Side-chain replacements in a minibinder for a bacterial methionine sulfoxide reductase

The starting design is a 75-residue minibinder that lays its strands and loops against bacterial peptide-methionine (R)-S-oxide reductase. All structures here are computer models, and effects on binding are predicted from them rather than measured.

Target sequence: MKRRTFMGLGAATAFLGGASVYALADSSEGEFEIMKSEEEWRKILTEEQFAVMRKEATERAFTSPLNDEKREGIFHCAACDLPLFSSEAKFDSGTGWPSFYEPLPDAVGYKTDFKLIYPRKEEHCSRCGGHLGHVFNDGPQPTGKRHCINGVALAFKPGETA

Starting design: QKKLKFKLSELEYYEEGYDEGSKYAMKAKGKKGIVYILYNPKTDKYKYMIFNGDLDWKPANSYEEIIKIAKKEVQ

Predicted complex (target, then binder):
Amino acid sequence: MKRRTFMGLGAATAFLGGASVYALADSSEGEFEIMKSEEEWRKILTEEQFAVMRKEATERAFTSPLNDEKREGIFHCAACDLPLFSSEAKFDSGTGWPSFYEPLPDAVGYKTDFKLIYPRKEEHCSRCGGHLGHVFNDGPQPTGKRHCINGVALAFKPGETA
Amino acid sequence: QKKLKFKLSELEYYEEGYDEGSKYAMKAKGKKGIVYILYNPKTDKYKYMIFNGDLDWKPANSYEEIIKIAKKEVQ
Repeated sequence: MKRRTFMGLGAATAFLGGASVYALADSSEGEFEIMKSEEEWRKILTEEQFAVMRKEATERAFTSPLNDEKREGIFHCAACDLPLFSSEAKFDSGTGWPSFYEPLPDAVGYKTDFKLIYPRKEEHCSRCGGHLGHVFNDGPQPTGKRHCINGVALAFKPGETA
Repeated sequence: QKKLKFKLSELEYYEEGYDEGSKYAMKAKGKKGIVYILYNPKTDKYKYMIFNGDLDWKPANSYEEIIKIAKKEVQ
């Protein structure tokens, strides 16, 4: 392995060496504090949240009410309530998804995905592994990053400070 | 469009939600690696990535420039 973030597949060759093939099916190595079956997640999440957060679907651009959310507060993981982004980092990217130039400390994890023809940097909640969106290098100062986040993966708490 | 020189069957069309509109995405695989190419038709701008595990996009002035680099780096 040259990099662990490539893992998306199934380093899979070891898979048939008699070890547990099932470990190769784990998406992110099963290291999240909150781990639930898909059936358990379906009982907690709406269908739209499940499709985004557990199956990595993307909500349609320009549909989230959080695009226009301007109040001060904290955006939490919709699945597990971990604080993820401060309103202070929120900006209007013009892309049609809620966008932030940085997450709160230790809030997110990353992996490379190949869902499109070219690779992107996938971003997920560090506590439950729920898919949030992708991060790009075309964002504003101070970080130069654009964390492009599905609004259904977020729950906004106005007036909260990190 | 007229500036693109490889087969259209290797082009895929993507929308990324930018104000600048849709991007075309292309890739070319050689013996030494893969180059990814993005093109924004509204700005007539290219960027490319020689994939080595890091997502390091670089600007380019033309498709021809990228193909020259790709022949050196991935072919």

The binder sits mainly on a target loop containing Ile117, Tyr118 and Pro119. The binder's Glu12, Tyr14 and Lys27 meet Ile117; its Ala25, Leu38 and Trp57 meet Tyr118; and its Met49, Phe51 and Leu55 meet Pro119. Its Tyr36 spans all three. Replacements are always in the binder, and each variant is built from, and compared with, the best design so far.

1. This variant combines p.Glu16Ala, p.Ala25Trp, p.Tyr36Glu and p.Phe51Asn. Glu16, in the first strand, grazes target Leu116 and Tyr118, and Ala25, in the second, rests on Tyr118. Tyr36, in the third, covers target Ile117 to Pro119, while the loop residue Phe51 meets Phe114 and Pro119. Would the binder be expected to bind better or worse? Prediction: far worse. The model finds no reliable placement for it. Exchanging two aromatic rings for polar groups probably strips away nonpolar contact, and tryptophan may crowd position 25, but these effects cannot be separated.

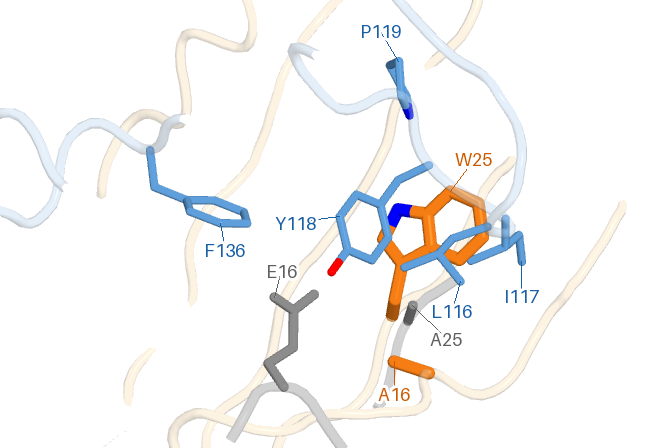
The p.Glu16Ala and p.Ala25Trp replacements laid onto the earlier pose near target Leu116, Ile117 and Tyr118, with old side chains gray, new ones orange and target residues blue. The close-ups each come from a single predicted structure, whose polar contacts are dashed; the text goes by what most predictions agree on, which may be fewer bonds.

2. Next come p.Glu16Ile, p.Gly17His, p.Asp19Ser and p.Trp57Val. In the first strand, Glu16 brushes target Leu116 and Tyr118, Gly17 brushes Thr95 and Trp97, and Asp19 has no lasting partner. Trp57, in a loop, lies against target Tyr118. Is the predicted effect on affinity positive, negative or null? Prediction: strongly negative. No dependable complex emerges. Valine offers Tyr118 much less surface than tryptophan, and histidine needs room that glycine does not, so either could contribute.

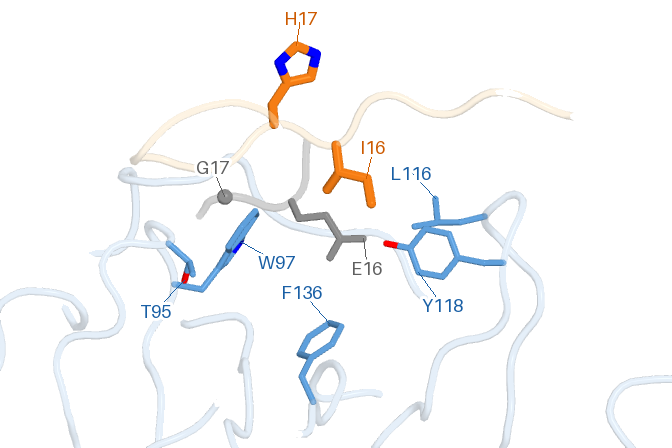
The p.Glu16Ile and p.Gly17His replacements laid onto the earlier pose near target Thr95, Trp97, Leu116 and Tyr118.

3. The replacements are p.Glu12Phe, p.Tyr14Asp, p.Tyr36Gln and p.Leu38Val. The strand residues Glu12, Tyr14 and Tyr36 all touch target Ile117, with Tyr36 also reaching Tyr118 and Pro119, and Leu38 touches Tyr118. How would you characterise the predicted outcome? Prediction: severely impaired binding. The binder's position becomes uncertain. Losing both tyrosines and shortening the leucine plausibly leaves the greasy target loop poorly covered.

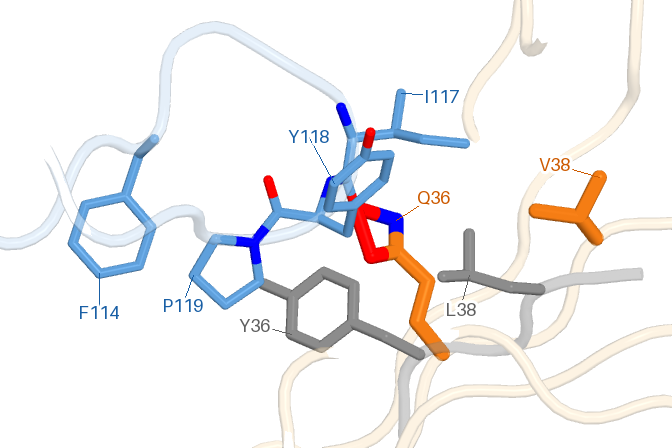
The p.Tyr36Gln and p.Leu38Val replacements with target Phe114, Ile117, Tyr118 and Pro119.

4. Here p.Tyr36Thr stands alone, replacing the ring that lies across target Ile117, Tyr118 and Pro119. True or false: would this be expected to favor binding? Prediction: false; it would strongly disfavor binding. This single replacement is enough to leave the model without a credible arrangement. Threonine suits a strand, but it is probably too short to span the surface that tyrosine covers.

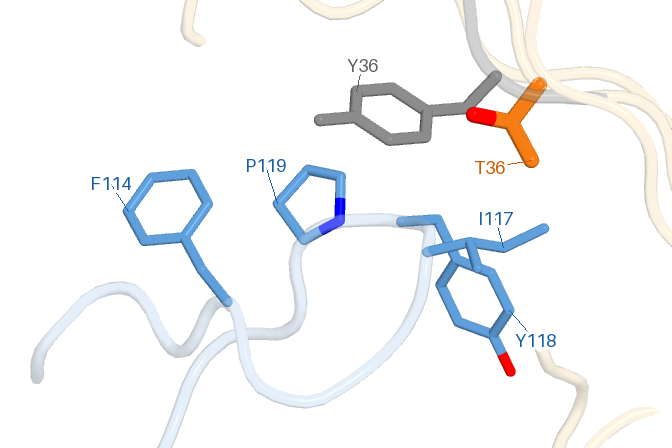
The p.Tyr36Thr replacement with target Ile117, Tyr118 and Pro119.

5. This variant carries p.Tyr14Trp, p.Tyr18Ile, p.Asp19Lys and p.Tyr36Gln. Along the first strand, Tyr14 meets target Ile117, Tyr18 skims Thr95, Phe136, Asp138 and Arg146, and Asp19 makes no regular contact. Tyr36 covers the central target loop. Is it predicted to strengthen or weaken binding? Prediction: weaken it greatly. The binder again has no well-defined position. Given variant 4, losing Tyr36 may be explanation enough, so little can be said about the other replacements.

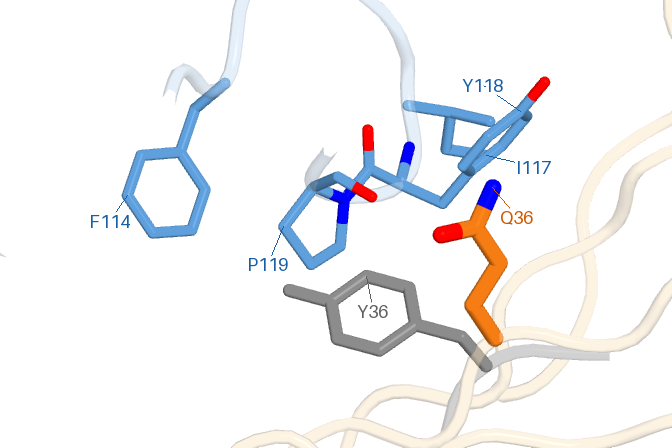
The p.Tyr36Gln replacement laid onto the earlier pose beside target Ile117, Tyr118 and Pro119.

6. Consider p.Glu16Asp, p.Asp19Asn, p.Tyr36Lys and p.Phe51Ser. Glu16 lightly touches target Leu116 and Tyr118, and Asp19 has no settled partner. Tyr36 and Phe51 share target Pro119, the former also meeting Ile117 and Tyr118, the latter Phe114. What is the computed binding verdict? Prediction: unfavorable, with much weaker binding. No trustworthy pose results. The first two replacements are chemically mild, which casts suspicion on the removal of the two rings.

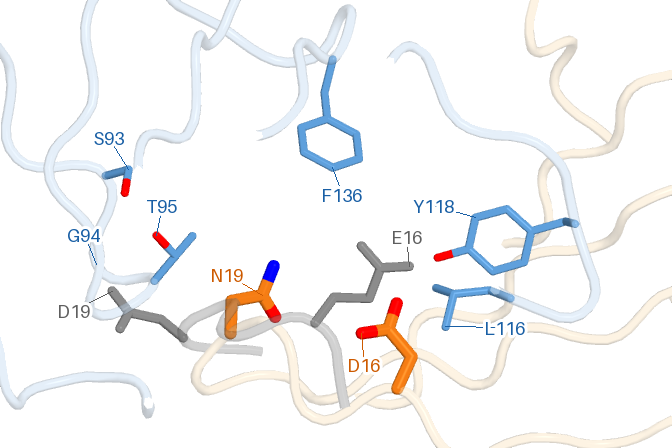
The p.Glu16Asp and p.Asp19Asn replacements laid onto the earlier pose near target Thr95, Leu116, Tyr118 and Phe136.

7. Now p.Asp19Leu, p.Tyr36Leu and p.Asn52Ile introduce aliphatic side chains. Neither Asp19 nor the loop residue Asn52 consistently touches the target, whereas Tyr36 lies on its Ile117, Tyr118 and Pro119. Should the modelled binder bind better or worse? Prediction: far worse. It cannot be placed with confidence. Hydrophobicity alone may be insufficient at position 36, where a broad, flat ring could matter, although the accompanying replacements blur that inference.

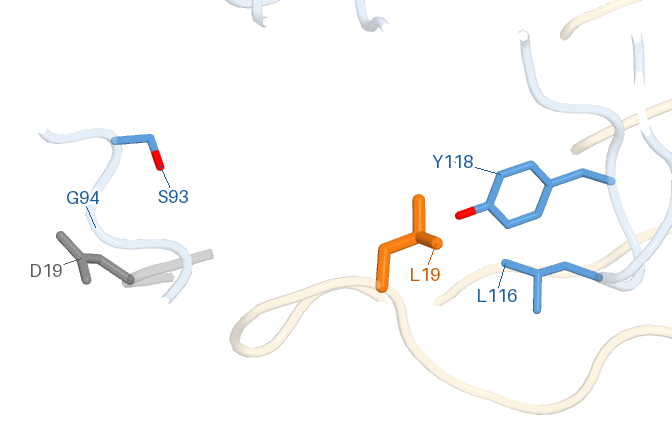
The p.Asp19Leu replacement laid onto the earlier pose near target Ser93, Gly94, Leu116 and Tyr118.

8. The single replacement p.Phe51Trp alters the loop residue that rests against target Phe114 and Pro119. Is the predicted effect on affinity positive, negative or null? Prediction: positive. Trp51 keeps both partners and also reaches target Thr112, while the binder's Tyr36 loses touch with Ile117. The larger ring probably covers this nonpolar patch more fully. This becomes the best design so far.

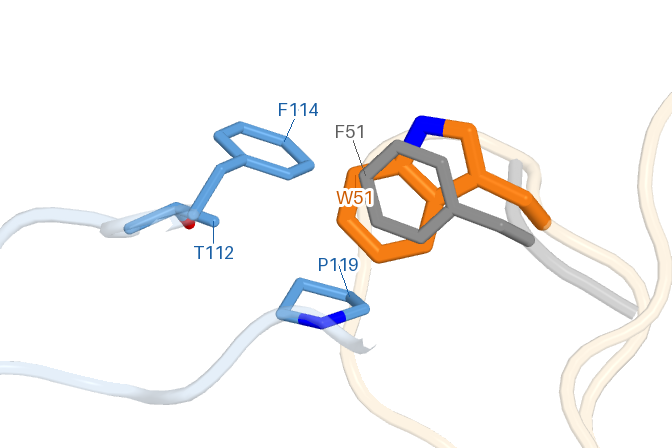
The p.Phe51Trp replacement with target Thr112, Phe114 and Pro119.

9. With p.Lys23Asn, the change falls on a second-strand residue that has no persistent target contact. How would you characterise the predicted outcome? Prediction: improved binding. Asn23 has no firm partner either, but the binder shifts. Its Glu15 and Tyr36 gain contact with target Ile117, while its Tyr14, Asp19 and Trp51 part from target Tyr118, Phe136 and Thr112, respectively. The benefit seems indirect, and the contacts do not clearly explain it. Asn23 is carried forward with Trp51.

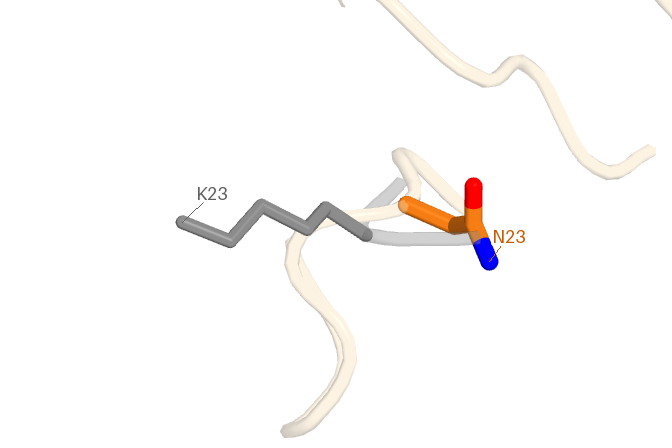
The p.Lys23Asn replacement, with no target residue close enough to be drawn.

10. In p.Glu15Ala, the first-strand residue now leaning on target Ile117 is shortened. True or false: would this be expected to favor binding? Prediction: false; it would disfavor binding. Ala15 makes no stable contact, the pose moves, and the binder's Asp19 stops nestling against target Tyr118. Although glutamate is charged, its methylene groups can lie against a nonpolar neighbour, and alanine probably lacks the reach.

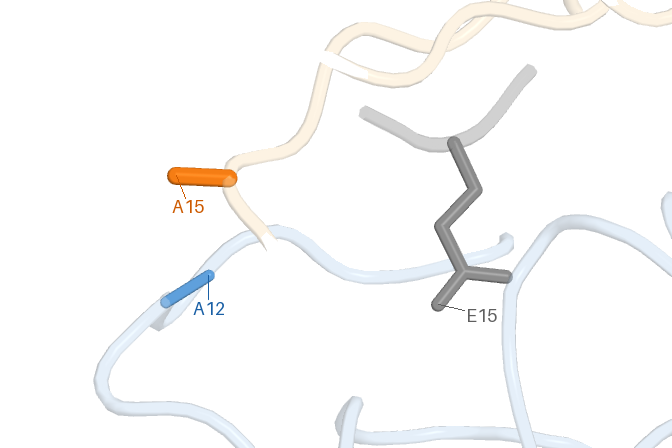
The p.Glu15Ala replacement near target Ala12, with the old binder laid onto the new pose.

11. This variant joins p.Gly17Ala, p.Met26Val and p.Trp51Val. The strand residues Gly17 and Met26 only graze target Ile117, while Trp51 sits against Phe114 and Pro119. Is it predicted to strengthen or weaken binding? Prediction: weaken it greatly. The model settles on no convincing complex. Losing the large ring at position 51 is a likely cause, though the other replacements may share responsibility.

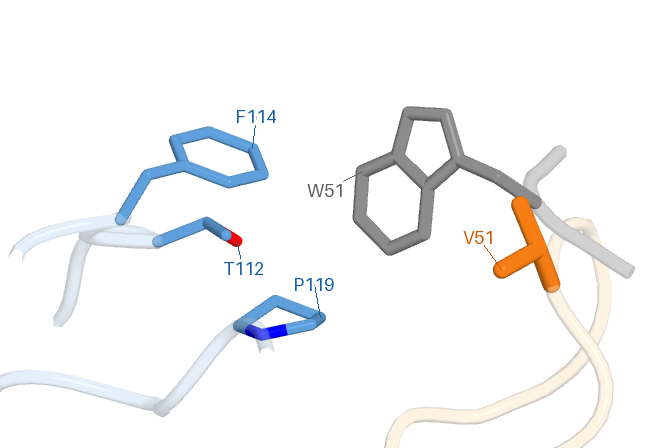
The p.Trp51Val replacement with target Thr112, Phe114 and Pro119.

12. On its own, p.Gly17Trp puts a large side chain where the first strand just brushes target Ile117. What is the computed binding verdict? Prediction: unfavorable, with weaker binding. Trp17 finds no regular partner, and the binder moves. Its Tyr14 gains target Ile117 and its Glu20 gains Thr95 and Arg146. However, its Glu15 leaves Ile117, and its Asp19 loses both a hydrogen bond and close contact with target Tyr118. The new contacts apparently fail to repay these losses.

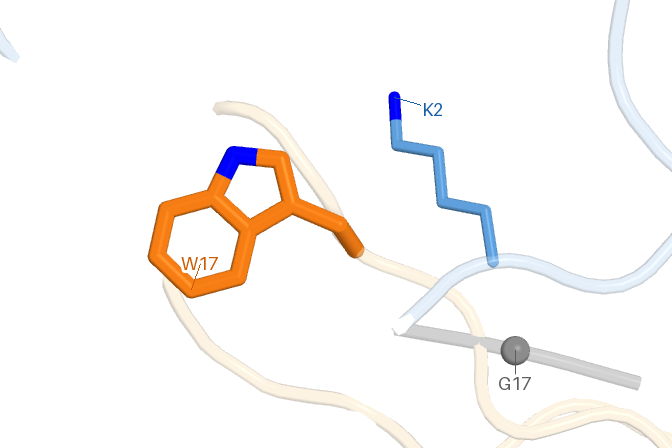
The p.Gly17Trp replacement near target Lys2, with the old binder laid onto the new pose.

13. Take p.Glu15Val, p.Tyr36Ile, p.Leu38Tyr and p.Asp54Val together. Glu15 meets target Ile117, Tyr36 covers Ile117 to Pro119, and Leu38 meets Tyr118. Asp54, in a loop, has no fixed partner. Would the binder be expected to bind better or worse? Prediction: far worse. No reliable binding geometry appears. A tyrosine at position 38 does not rescue this combination, which disturbs two positions already seen to be sensitive, 15 and 36.

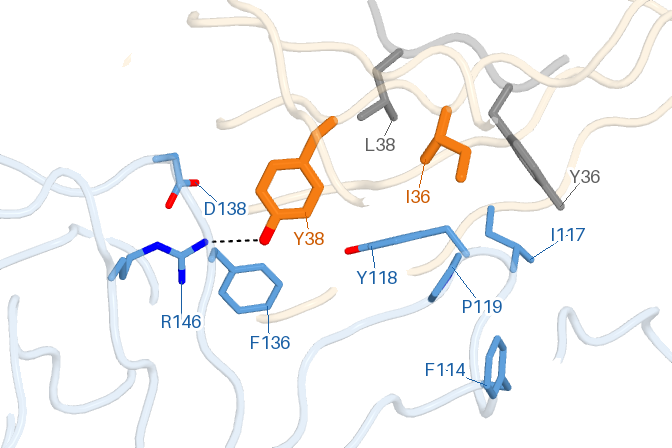
The p.Tyr36Ile and p.Leu38Tyr replacements with target residues including Ile117, Tyr118, Pro119 and Phe136.

14. The replacement p.Gly17Val adds a branched side chain at the glycine that skims target Ile117. Is the predicted effect on affinity positive, negative or null? Prediction: strongly negative. Val17 holds no steady contact, the pose shifts, and the binder's Asp19 again loses its hydrogen bond and close fit with target Tyr118. Since valine does more harm than tryptophan, size alone is not the explanation. Glycine may permit a backbone shape or close approach that positions Asp19.

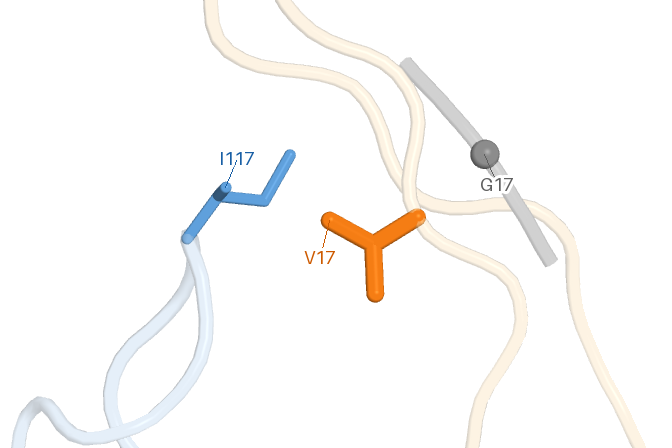
The p.Gly17Val replacement near target Ile117, with the old binder laid onto the new pose.

15. Three loop positions change in p.Gly21Tyr, p.Leu55Val and p.Trp57Phe. Gly21 has no lasting contact, Leu55 lies along target Pro119, Arg120 and Lys121, and Trp57 meets Tyr118. How would you characterise the predicted outcome? Prediction: improved binding. Tyr21 rests on target Trp97 and hydrogen-bonds to Arg120. Val55 keeps Pro119 and Arg120 but gives up Lys121, and Phe57 keeps Tyr118 while its backbone hydrogen-bonds to target Asn137. Salt bridges also form from binder Glu20 to target Arg120 and from binder Lys47 to target Asp138. The wider interface probably helps, though no single replacement can claim the credit. All three are carried forward.

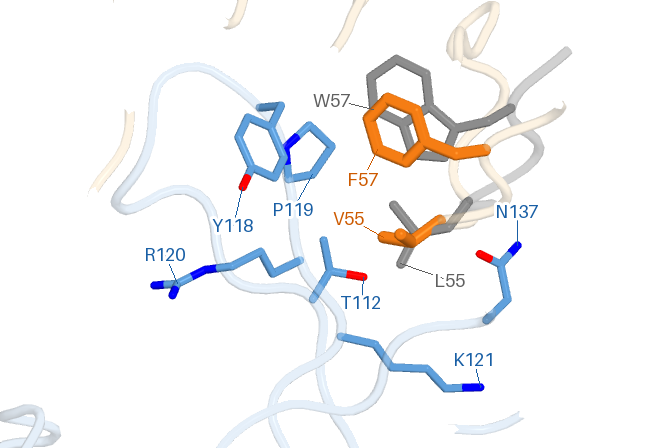
The p.Leu55Val and p.Trp57Phe replacements with target Tyr118, Pro119, Arg120, Lys121 and Asn137.

16. This variant has p.Glu20Gln, p.Met49Ile and p.Phe57Leu. The loop residue Glu20 pairs with target Arg120, Met49 in the fourth strand touches Pro119, and Phe57 engages Tyr118 and Asn137. True or false: would these replacements be expected to favor binding? Prediction: false; binding would be about the same. Gln20 loses the salt bridge and only grazes target Thr58, Leu116 and Arg120. Ile49 retains Pro119, and Leu57 keeps the backbone bond to Asn137 but leaves Tyr118. The lost contacts seem dispensable, unless opposing effects cancel. The best design so far is unchanged.

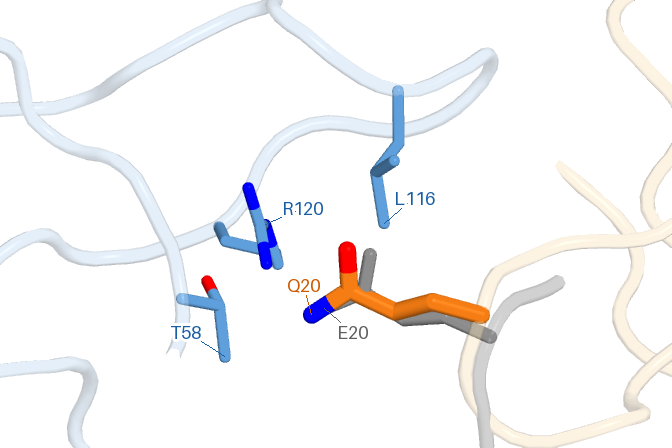
The p.Glu20Gln replacement with target Thr58, Leu116 and Arg120.

17. Here the replacements are p.Phe6Leu, p.Glu20Met, p.Pro41Ala and p.Ile69Val. Glu20 forms the salt bridge with target Arg120. The helix residues Phe6 and Ile69 and the loop residue Pro41 make no sustained target contact. Is the variant predicted to strengthen or weaken binding? Prediction: strengthen it. Met20 gives up the charge pair and settles against target Trp97 and Leu116, while the other three remain without partners. A flexible nonpolar chain plausibly suits this patch, but indirect help from the other replacements cannot be excluded. All four enter the best design so far.

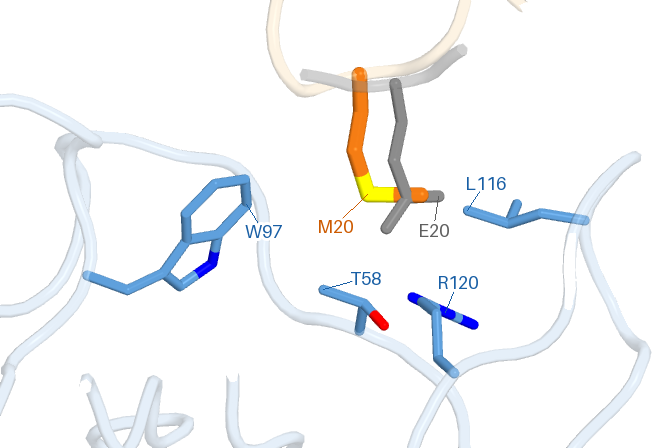
The p.Glu20Met replacement with target Thr58, Trp97, Leu116 and Arg120.

18. The replacement p.Asn23Pro alters a second-strand residue that now lightly touches target Tyr118. What is the computed binding verdict? Prediction: unfavorable, with much weaker binding. Pro23 has no consistent contact, and the pose shifts. Binder Tyr14 gains target Leu116 and Tyr118, but Glu15 leaves Ile117 and Asp19 loses its hydrogen bond and contact with Tyr118. Unlike lysine or asparagine, proline lacks a backbone NH and restricts the chain, so it may distort the strand.

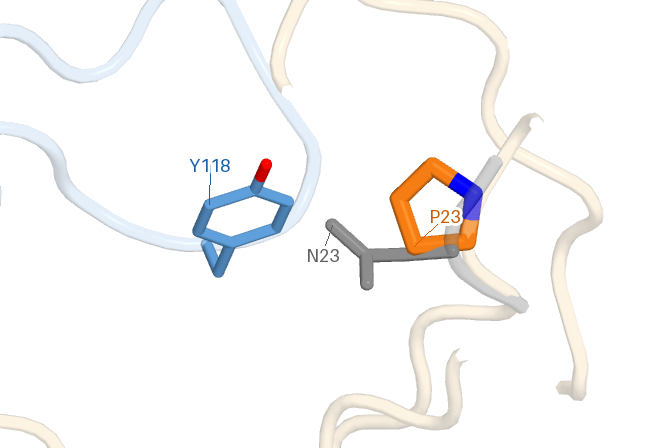
The p.Asn23Pro replacement with target Tyr118.

The best design overall is variant 17, which has a confidently modelled interface and is predicted to bind far better than the start. It carries p.Phe6Leu, p.Glu20Met, p.Gly21Tyr, p.Lys23Asn, p.Pro41Ala, p.Phe51Trp, p.Leu55Val, p.Trp57Phe and p.Ile69Val.

Final design: QKKLKLKLSELEYYEEGYDMYSNYAMKAKGKKGIVYILYNAKTDKYKYMIWNGDVDFKPANSYEEIIKVAKKEVQ

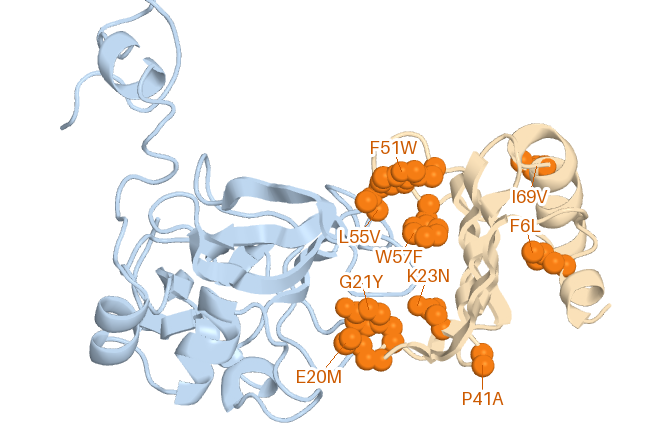
The whole final complex, with the target pale blue, the binder pale orange and side chains that differ from the start as orange spheres.

For this target, the predictions favor broad, mostly nonpolar coverage of the loop from Phe114 to Pro119. Binder Tyr36 is central, supported by Ala25, Leu38, Met49, Val55 and Phe57. Position 51 favors a large aromatic ring against target Phe114 and Pro119, with tryptophan preferred to phenylalanine. Position 15 appears to need enough length to reach target Ile117, and Asp19 supplies a hydrogen bond to Tyr118.

Around that core, the favored design places nonpolar Met20 on target Trp97 and Leu116, and aromatic Tyr21 on Trp97 and Phe136, where it also hydrogen-bonds to Arg120. Binder Lys47 pairs with target Asp138, while Asp56 and the backbone of Phe57 bond to target Asn137. None of these outer contacts is tested in isolation.

The predictions argue against giving up the rings at positions 36 and 51, trimming Glu15 to alanine, adding a side chain at Gly17, or placing proline at position 23. They also favor keeping the first strand in place, since the unfavorable variants with a defined pose all loosen the hold of binder Asp19 on target Tyr118.